Q: A lone phenylalanine, the only aromatic residue in this DUF4124 domain-containing protein from Gammaproteobacteria, sits in a site made of helices and a highly charged loop. What suits a nanobody there?

The target sequence is: MCIRDSPLPPSTPAPTIQQKPADPEQKAIDDKVKQQVAKEEAERKQFCEETRNNLAQLKNNPRVRVDEGKGELRRLGEEERQERIAKAEKAIQENCR

The starting nanobody is: EVQLLESGGGEVQPGGSLRLSCAASGFTLSRSDMSWYRQAPGKQREWVSYISSYGDTNYAESVKGRFTISRDNAKNTLYLQMSSLRAEDTAVYYCAKSLRVFSTDPGGKPEYVWGQGTLVTVKP

Predicted complex (target, then binder):
Amino acid sequence: MCIRDSPLPPSTPAPTIQQKPADPEQKAIDDKVKQQVAKEEAERKQFCEETRNNLAQLKNNPRVRVDEGKGELRRLGEEERQERIAKAEKAIQENCR
Amino acid sequence: EVQLLESGGGEVQPGGSLRLSCAASGFTLSRSDMSWYRQAPGKQREWVSYISSYGDTNYAESVKGRFTISRDNAKNTLYLQMSSLRAEDTAVYYCAKSLRVFSTDPGGKPEYVWGQGTLVTVKP
């Protein structure tokens, strides 16, 4: 009479997943990487905020004065102002979008 | 938070050399406008040197040719290499990060974050 075989069950035993024990040295490395990434992100955010503020000062103020560390402010020439605007816009495009 | 820590000061004979370091944290030093200032006993703090975020440098006339400002981006550290030191170079040296590079306020003054300073003494 009809031979109907049930499909054989898979002969594979339940997979034995060998979980590597938590490696304290690998965890320490992972923690350091997480901290470094957070530090770099915070520093990037501060750079972006400062650069956007500087760009606004440059764009909104044709007579803007600049501090070059001499303890005195000098007025930017128009060509120099436009160059600094371009550099700030490039830095924002590359680091802050 | 932004912090600056100077080191490398000490006593030196005239004609000697020192390198000052300024370790920065909380910001990327190589993308900031940075300065060295100094303050001799009984005098106002005076500007010494400047490096822009683009790498342009400038120096006070009294130190030009003797001092070199530089930075190490990997260490986030600013340097002042001082050579041919003279008695008048005796001062506390400060590094400074600019907080406000531009101003439209006629009475406005530059704003900085300062380190605590490192003492350089040039003995006669």

A: Single and paired edits offer clues. The structures and the direction of every binding change are computed, with no measurement to confirm them. Each candidate is compared with the parent, meaning the best design so far. Edits are always in the nanobody, and numbering runs sequentially along each chain, without an antibody scheme.

Q: What does F102->L in CDR3 do?

A: It ranks better and becomes the parent. The starting design has no reliable pose, whereas L102 settles against target N54, Q57, L58, V64 and V66, where a helix meets the loop. Leucine plausibly suits the greasy side chains there, though phenylalanine leaves no contacts for comparison.

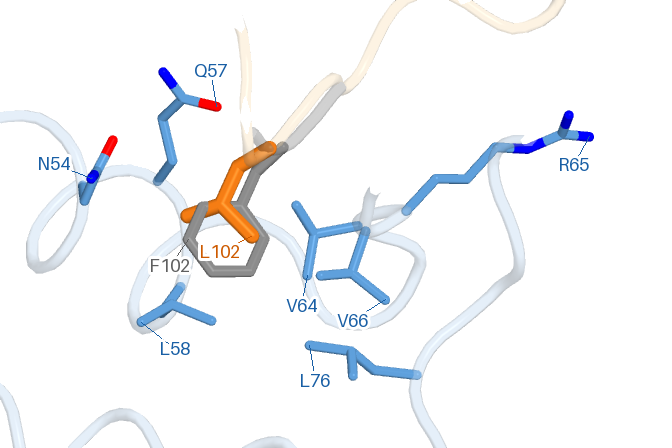
F102->L near target N54, L58, V64 and V66, with the old side chain gray, the new one orange and target residues blue. In every panel, a dashed line is a polar contact in that particular model; some don't hold up in repeat predictions, and the text doesn't count them.

Q: How about S103->A with T104->S, just along the loop?

A: Predicted binding is weaker, so the parent stays. Binder S103 pairs backbone to backbone with target R65, and T104 rests on target N61. The candidate has no dependable pose. Losing threonine's methyl group may matter, but the edits cannot be separated.

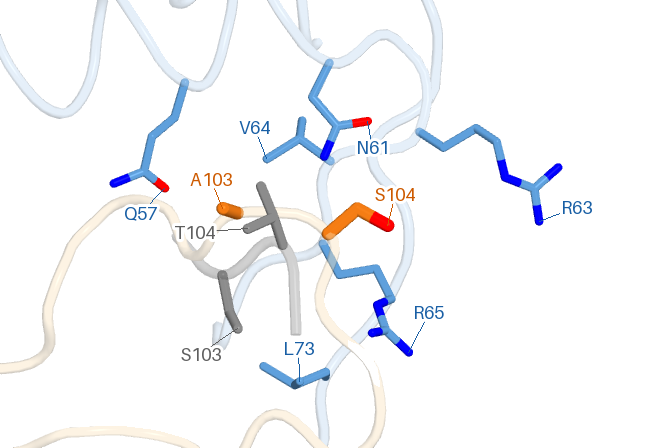
S103->A and T104->S beside target N61, V64, R65 and L73.

Q: And T104->V with P110->A, also in CDR3?

A: The pair is predicted to be tolerated, ranking about level, and is not kept. V104 still touches target N61, suggesting that this contact needs no hydroxyl. A110 retains target D67 and G71 but gives up proline's reach to E72 and L73. Binder L102 also loses target Q57.

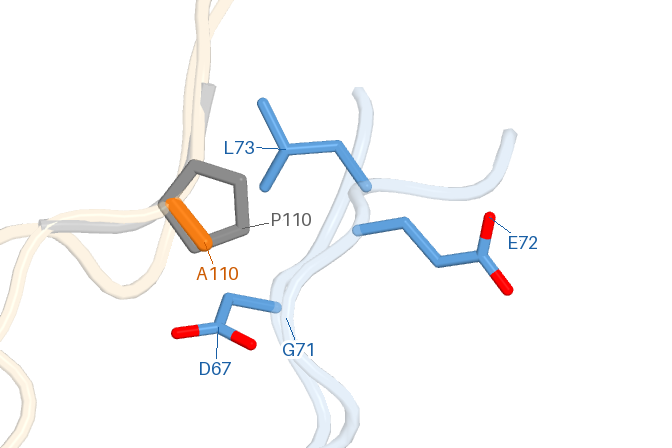
P110->A with target D67, G71, E72 and L73.

Q: What happens with Y50->T in CDR2?

A: It is expected to hurt and is dropped. Y50 lies against E68 and G69 of the target loop, and with threonine no convincing pose emerges. A short side chain probably cannot cover the surface that the ring does.

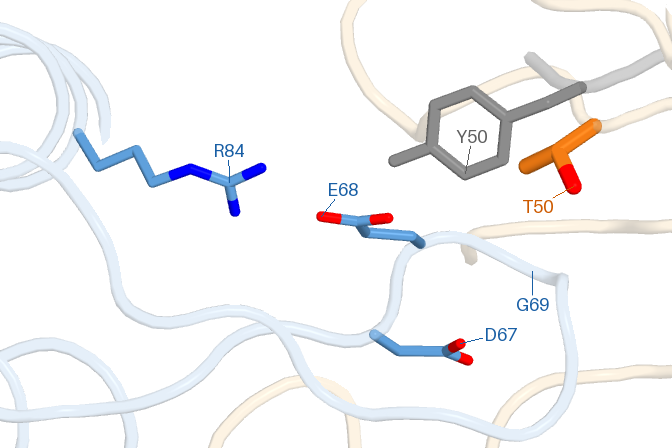
Y50->T near target D67, E68 and G69.

Q: What about L102->I with P110->Y?

A: That candidate ranks far worse. The parent's L102 nestles between target helix and loop, and P110 covers target D67 and G71 through L73, but the candidate cannot be placed reliably. Isoleucine's branching near the backbone or tyrosine's bulk could each disturb the fit.

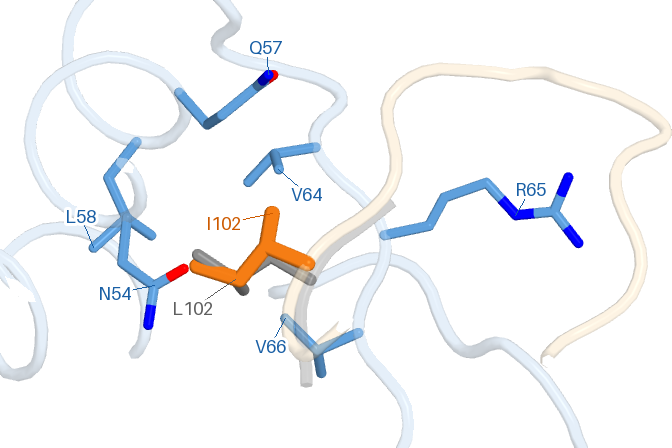
L102->I among target N54, Q57, L58, V64 and V66.

Q: How does S53->L in CDR2 fare?

A: It is expected to enhance affinity and is carried forward. Serine has no lasting target contact, while leucine reaches F47, the target's lone phenylalanine. Covering that ring with a hydrophobic side chain is a likely source of the gain.

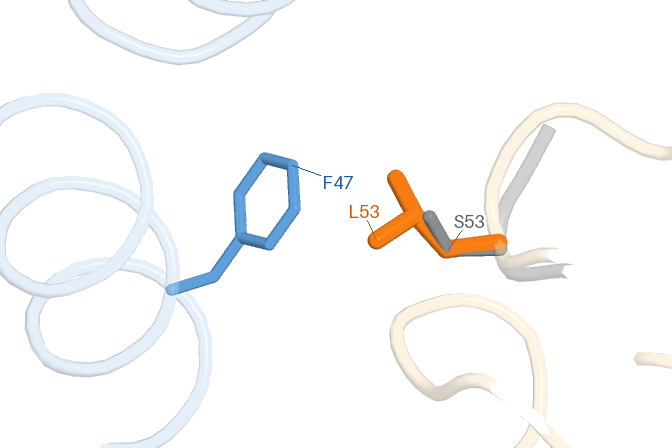
S53->L beside target F47.

Q: What comes of L102->Y with S103->A?

A: Predicted binding is stronger, and both edits enter the parent. Y102 keeps target N54, L58, V64 and V66, lets go of Q57, and extends to L76 and R84, hydrogen bonding to the latter. A103 preserves the backbone bond to target R65 and adds packing on L73. Tyrosine seems to offer a ring for the hydrophobic patch and a polar tip for its edge, although alanine may share the credit.

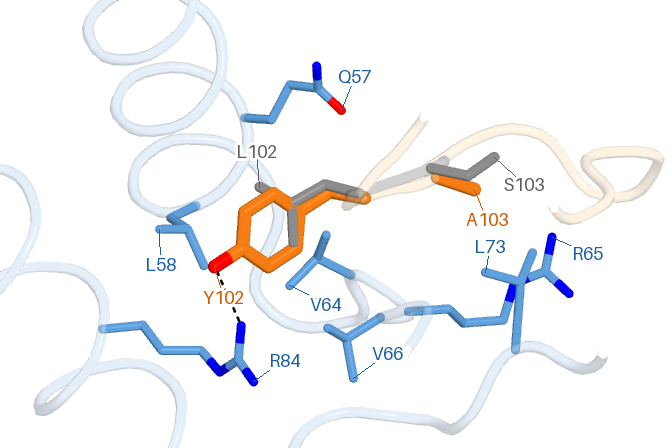
L102->Y and S103->A with target L58, V64, R65, V66, L73 and R84.

Q: And G107->D in CDR3?

A: The ranking is essentially unchanged, so glycine stays. Neither residue holds a contact with the target, which may be why the charge is accommodated. Binder L53 loses its contact with target F47 at no evident cost.

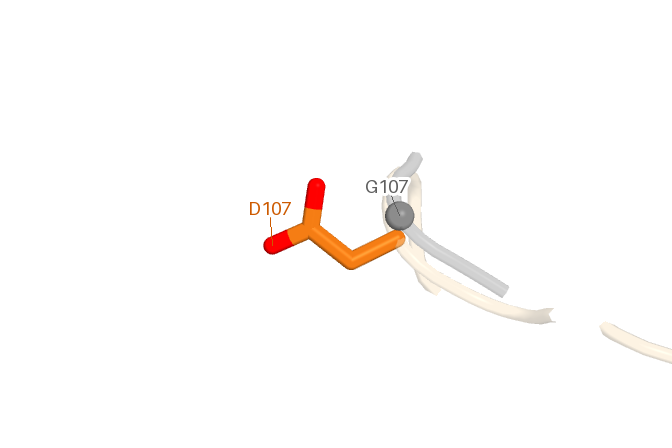
G107->D, with no target residue close enough to be drawn.

Q: What do Y102->H and A103->V do together?

A: They are expected to reduce affinity sharply. H102 still hydrogen bonds to target R84 but no longer packs against it or L76. V103 keeps alanine's contacts, and binder T104 gains target Q57. The hydrogen bond alone may not make up for a smaller, more polar ring, though valine's bulk could also contribute.

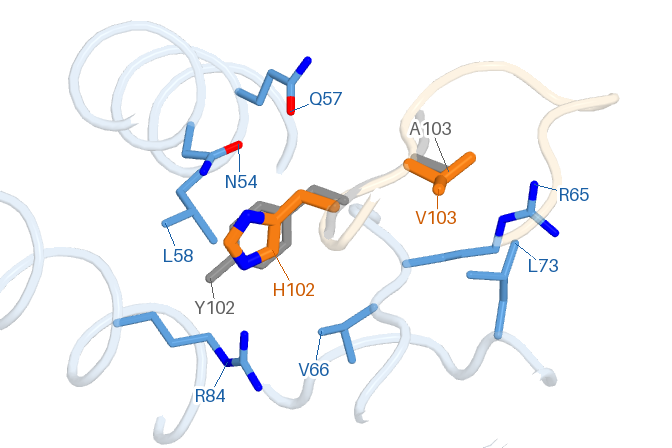
Y102->H and A103->V near target N54, L58, R65, L73 and R84.

Q: How about P110->T with Y112->N in CDR3?

A: This pair is predicted to be severely damaging. Of proline's target partners, T110 keeps only D67. Y112 lies on the target loop and hydrogen bonds to D67 and the G71 backbone, whereas N112 makes no persistent contact. Binder Y37 also loses its bond to target G71, and binder Y50 its packing on target G69, suggesting a wider loosening around the loop.

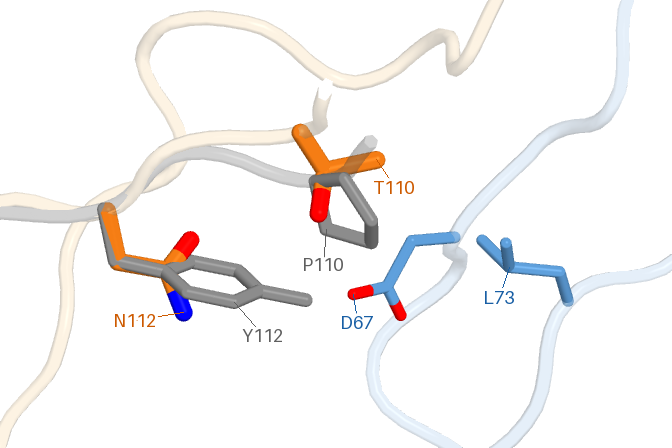
P110->T and Y112->N near target D67 and L73, with the old binder laid onto the new pose.

Q: What about S98->P with G108->A, both in CDR3?

A: They are predicted to be advantageous, giving a new parent. Before and after, position 98 only grazes target D67, and position 108 only grazes target R65 and L73. Elsewhere, binder S35 gains a hydrogen bond to the target G69 backbone. The edited residues' contacts do not explain the result, but adding proline and removing glycine might steady CDR3.

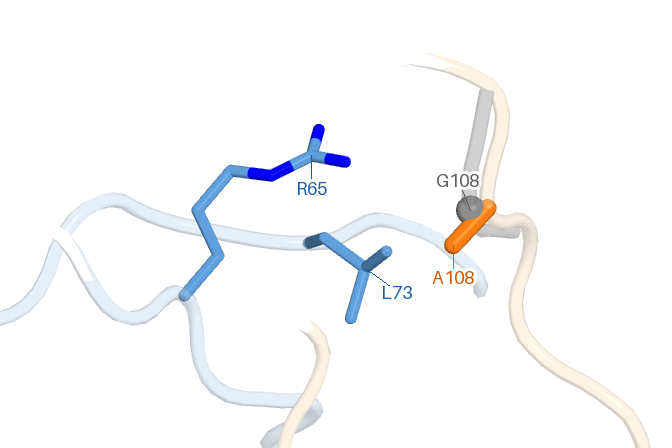
G108->A near target R65 and L73.

Q: And K109->V with Y112->R?

A: The candidate ranks worse. Either residue at 109 merely brushes target L73. R112 forms a salt bridge with target D67 and touches G69, but lacks tyrosine's packing on D67 and G71 and its bond to the G71 backbone. Binder F27 loses its bond to target E43, and binder S35 and Y50 lose contacts with target G69. Pairing charges apparently does not replace the ring's fit.

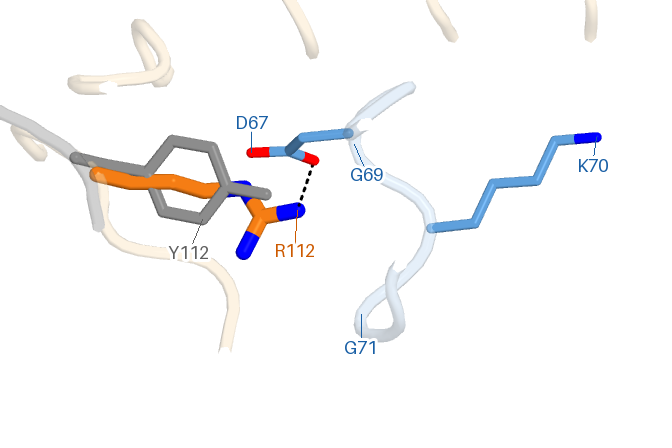
Y112->R with target D67, G69, K70 and G71.

Q: What follows from Y102->W with T104->I?

A: Predicted binding is much weaker. W102 hydrogen bonds to target N54 and touches Q57 and V64, giving up L58, V66, L76 and R84. I104 keeps target N61 but loses V64, and binder F27, Y37 and A103 shed contacts too. Tryptophan may be too broad to sit where tyrosine does, although isoleucine's part is unresolved.

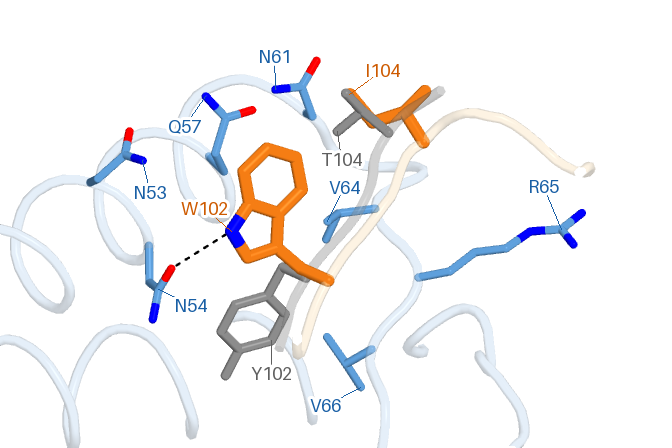
Y102->W and T104->I near target N54, Q57, N61 and V64.

Q: How does D105->E in CDR3 compare?

A: It ranks about the same and is not adopted. Both residues bond to target R65 through their own backbone, so side-chain length plausibly matters little. Binder P106 loses its backbone bond to R65 without a clear penalty.

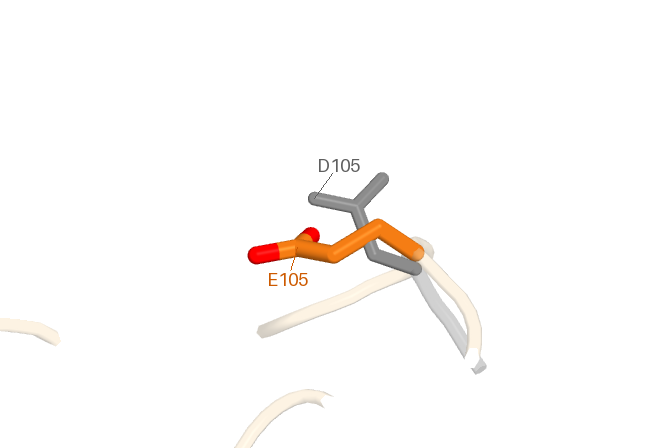
D105->E, with no target residue near enough to show.

Q: What about G26->A in CDR1 with Y102->R?

A: The combination is expected to hurt badly. G26 only skims target E43 and Q46, while Y102 fills the patch around target L58 and V66. No trustworthy pose remains. A positive charge among hydrophobic residues and beside target R84 is a likely problem, but G26->A cannot be cleared.

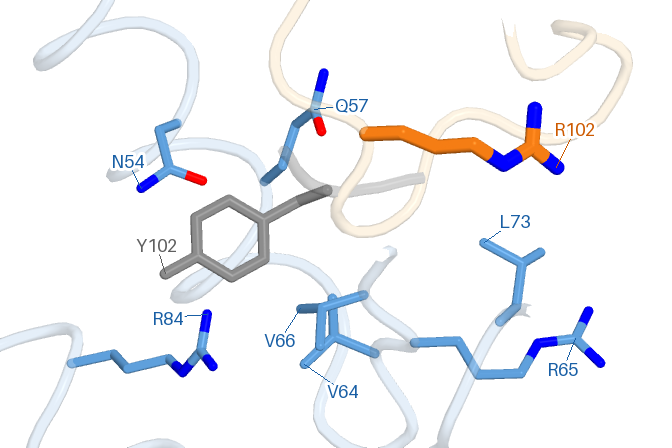
Y102->R near target N54, V64, V66 and R84.

Q: And T28->L with S35->F, both in CDR1?

A: They rank far below the parent. L28 touches target E43 without threonine's hydrogen bond, and F35 trades serine's bond to the target G69 backbone for packing on D67, E68 and G69. Binder F27, R31 and Y37 lose interactions with target E43, R44 and G69, respectively. Greasy side chains seem poor substitutes for hydroxyls beside these acidic residues.

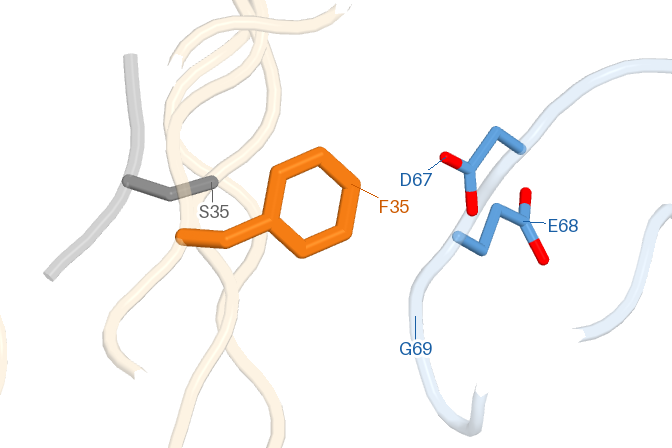
S35->F beside target D67, E68 and G69.

Q: What do R31->Y in CDR1 and A103->S give?

A: Predicted binding hardly moves, and the parent stands. Y31 keeps target R44 and F47 and adds E43, but lacks arginine's hydrogen bond to N95. S103 keeps the backbone pairing with target R65 while losing L73, and binder T28 gains a backbone bond to target E43. The gains and losses may cancel.

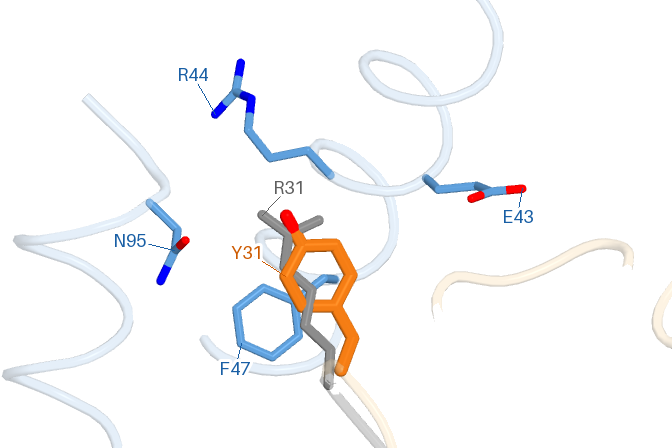
R31->Y with target E43, R44, F47 and N95.

Q: How about Y54->F in CDR2?

A: It is predicted to be tolerated, with no clear gain, so tyrosine remains. Either ring leans on target K87, which suggests that the hydroxyl adds little here.

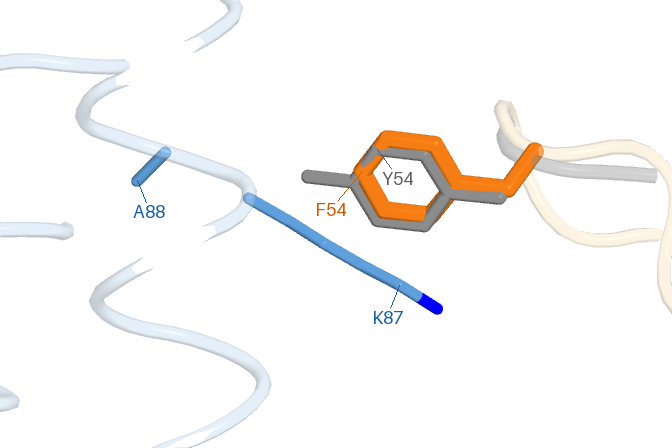
Y54->F beside target K87 and A88.

Q: What happens with R31->L and Y102->T?

A: They are expected to reduce affinity. L31 holds target F47 but loses R44 and N95. T102 hydrogen bonds to target N54 and Q57 and still touches L58 and V64, yet misses V66, L76 and R84. Binder T28, S35 and Y54 gain contacts, while T104 and P110 lose some. Shorter reach at either edited position could account for the decline.

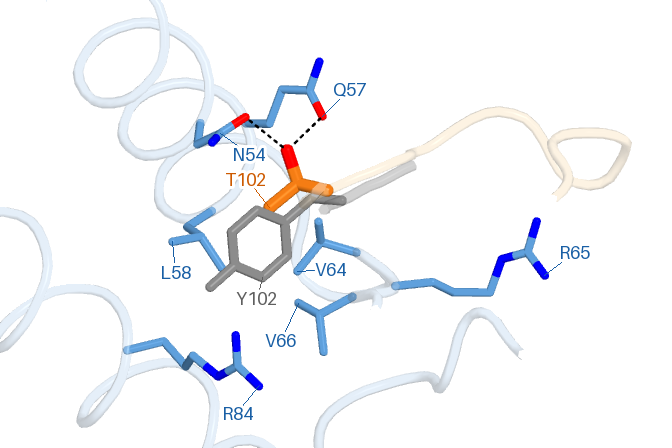
Y102->T among target N54, Q57, L58, V64, V66 and R84.

Q: Which design comes out best overall?

A: The one carrying S53->L, S98->P, F102->Y, S103->A and G108->A. It ranks far better than the start, and its interface is predicted with confidence.

Its sequence is: EVQLLESGGGEVQPGGSLRLSCAASGFTLSRSDMSWYRQAPGKQREWVSYISLYGDTNYAESVKGRFTISRDNAKNTLYLQMSSLRAEDTAVYYCAKPLRVYATDPGAKPEYVWGQGTLVTVKP

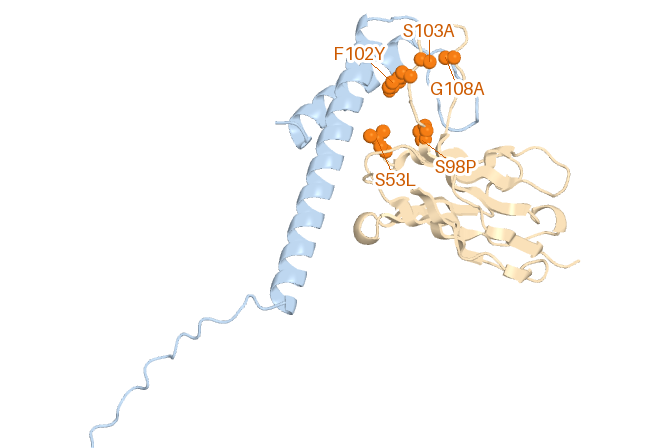
The whole final complex, with the target pale blue, the binder pale orange and side chains that differ from the start as orange spheres.

Q: So what does this target want from a binder?

A: The predictions favor a CDR3 that runs along the target loop, with binder V101 and A103 pairing backbone to backbone with target D67 and R65. Between them, position 102 does best as tyrosine, covering the target's hydrophobic patch and bonding to R84, with leucine a workable alternative. Candidates with isoleucine, histidine, tryptophan, arginine or threonine there all rank worse, though each carries another edit.

Around target D67 to G71, the favored arrangement is binder tyrosines at 37, 50 and 112, a small hydrogen-bonding residue at 35, and compact proline or alanine at 110. Framework W47 rests on target K70. On the helices, binder T28 bonds to target E43, a long or aromatic residue at 31 covers target R44 and F47, and a ring at 54 meets target K87. Leucine at 53 is favored too, although its contact with target F47 does not persist, as is the pair P98 and A108.

Binder positions 105 and 107 accept the acidic side chains tried. What the predictions discourage is shortening the tyrosines at 50 and 112, trading Y112 for a salt bridge, or replacing the hydroxyls at 28 and 35 together with hydrophobic bulk.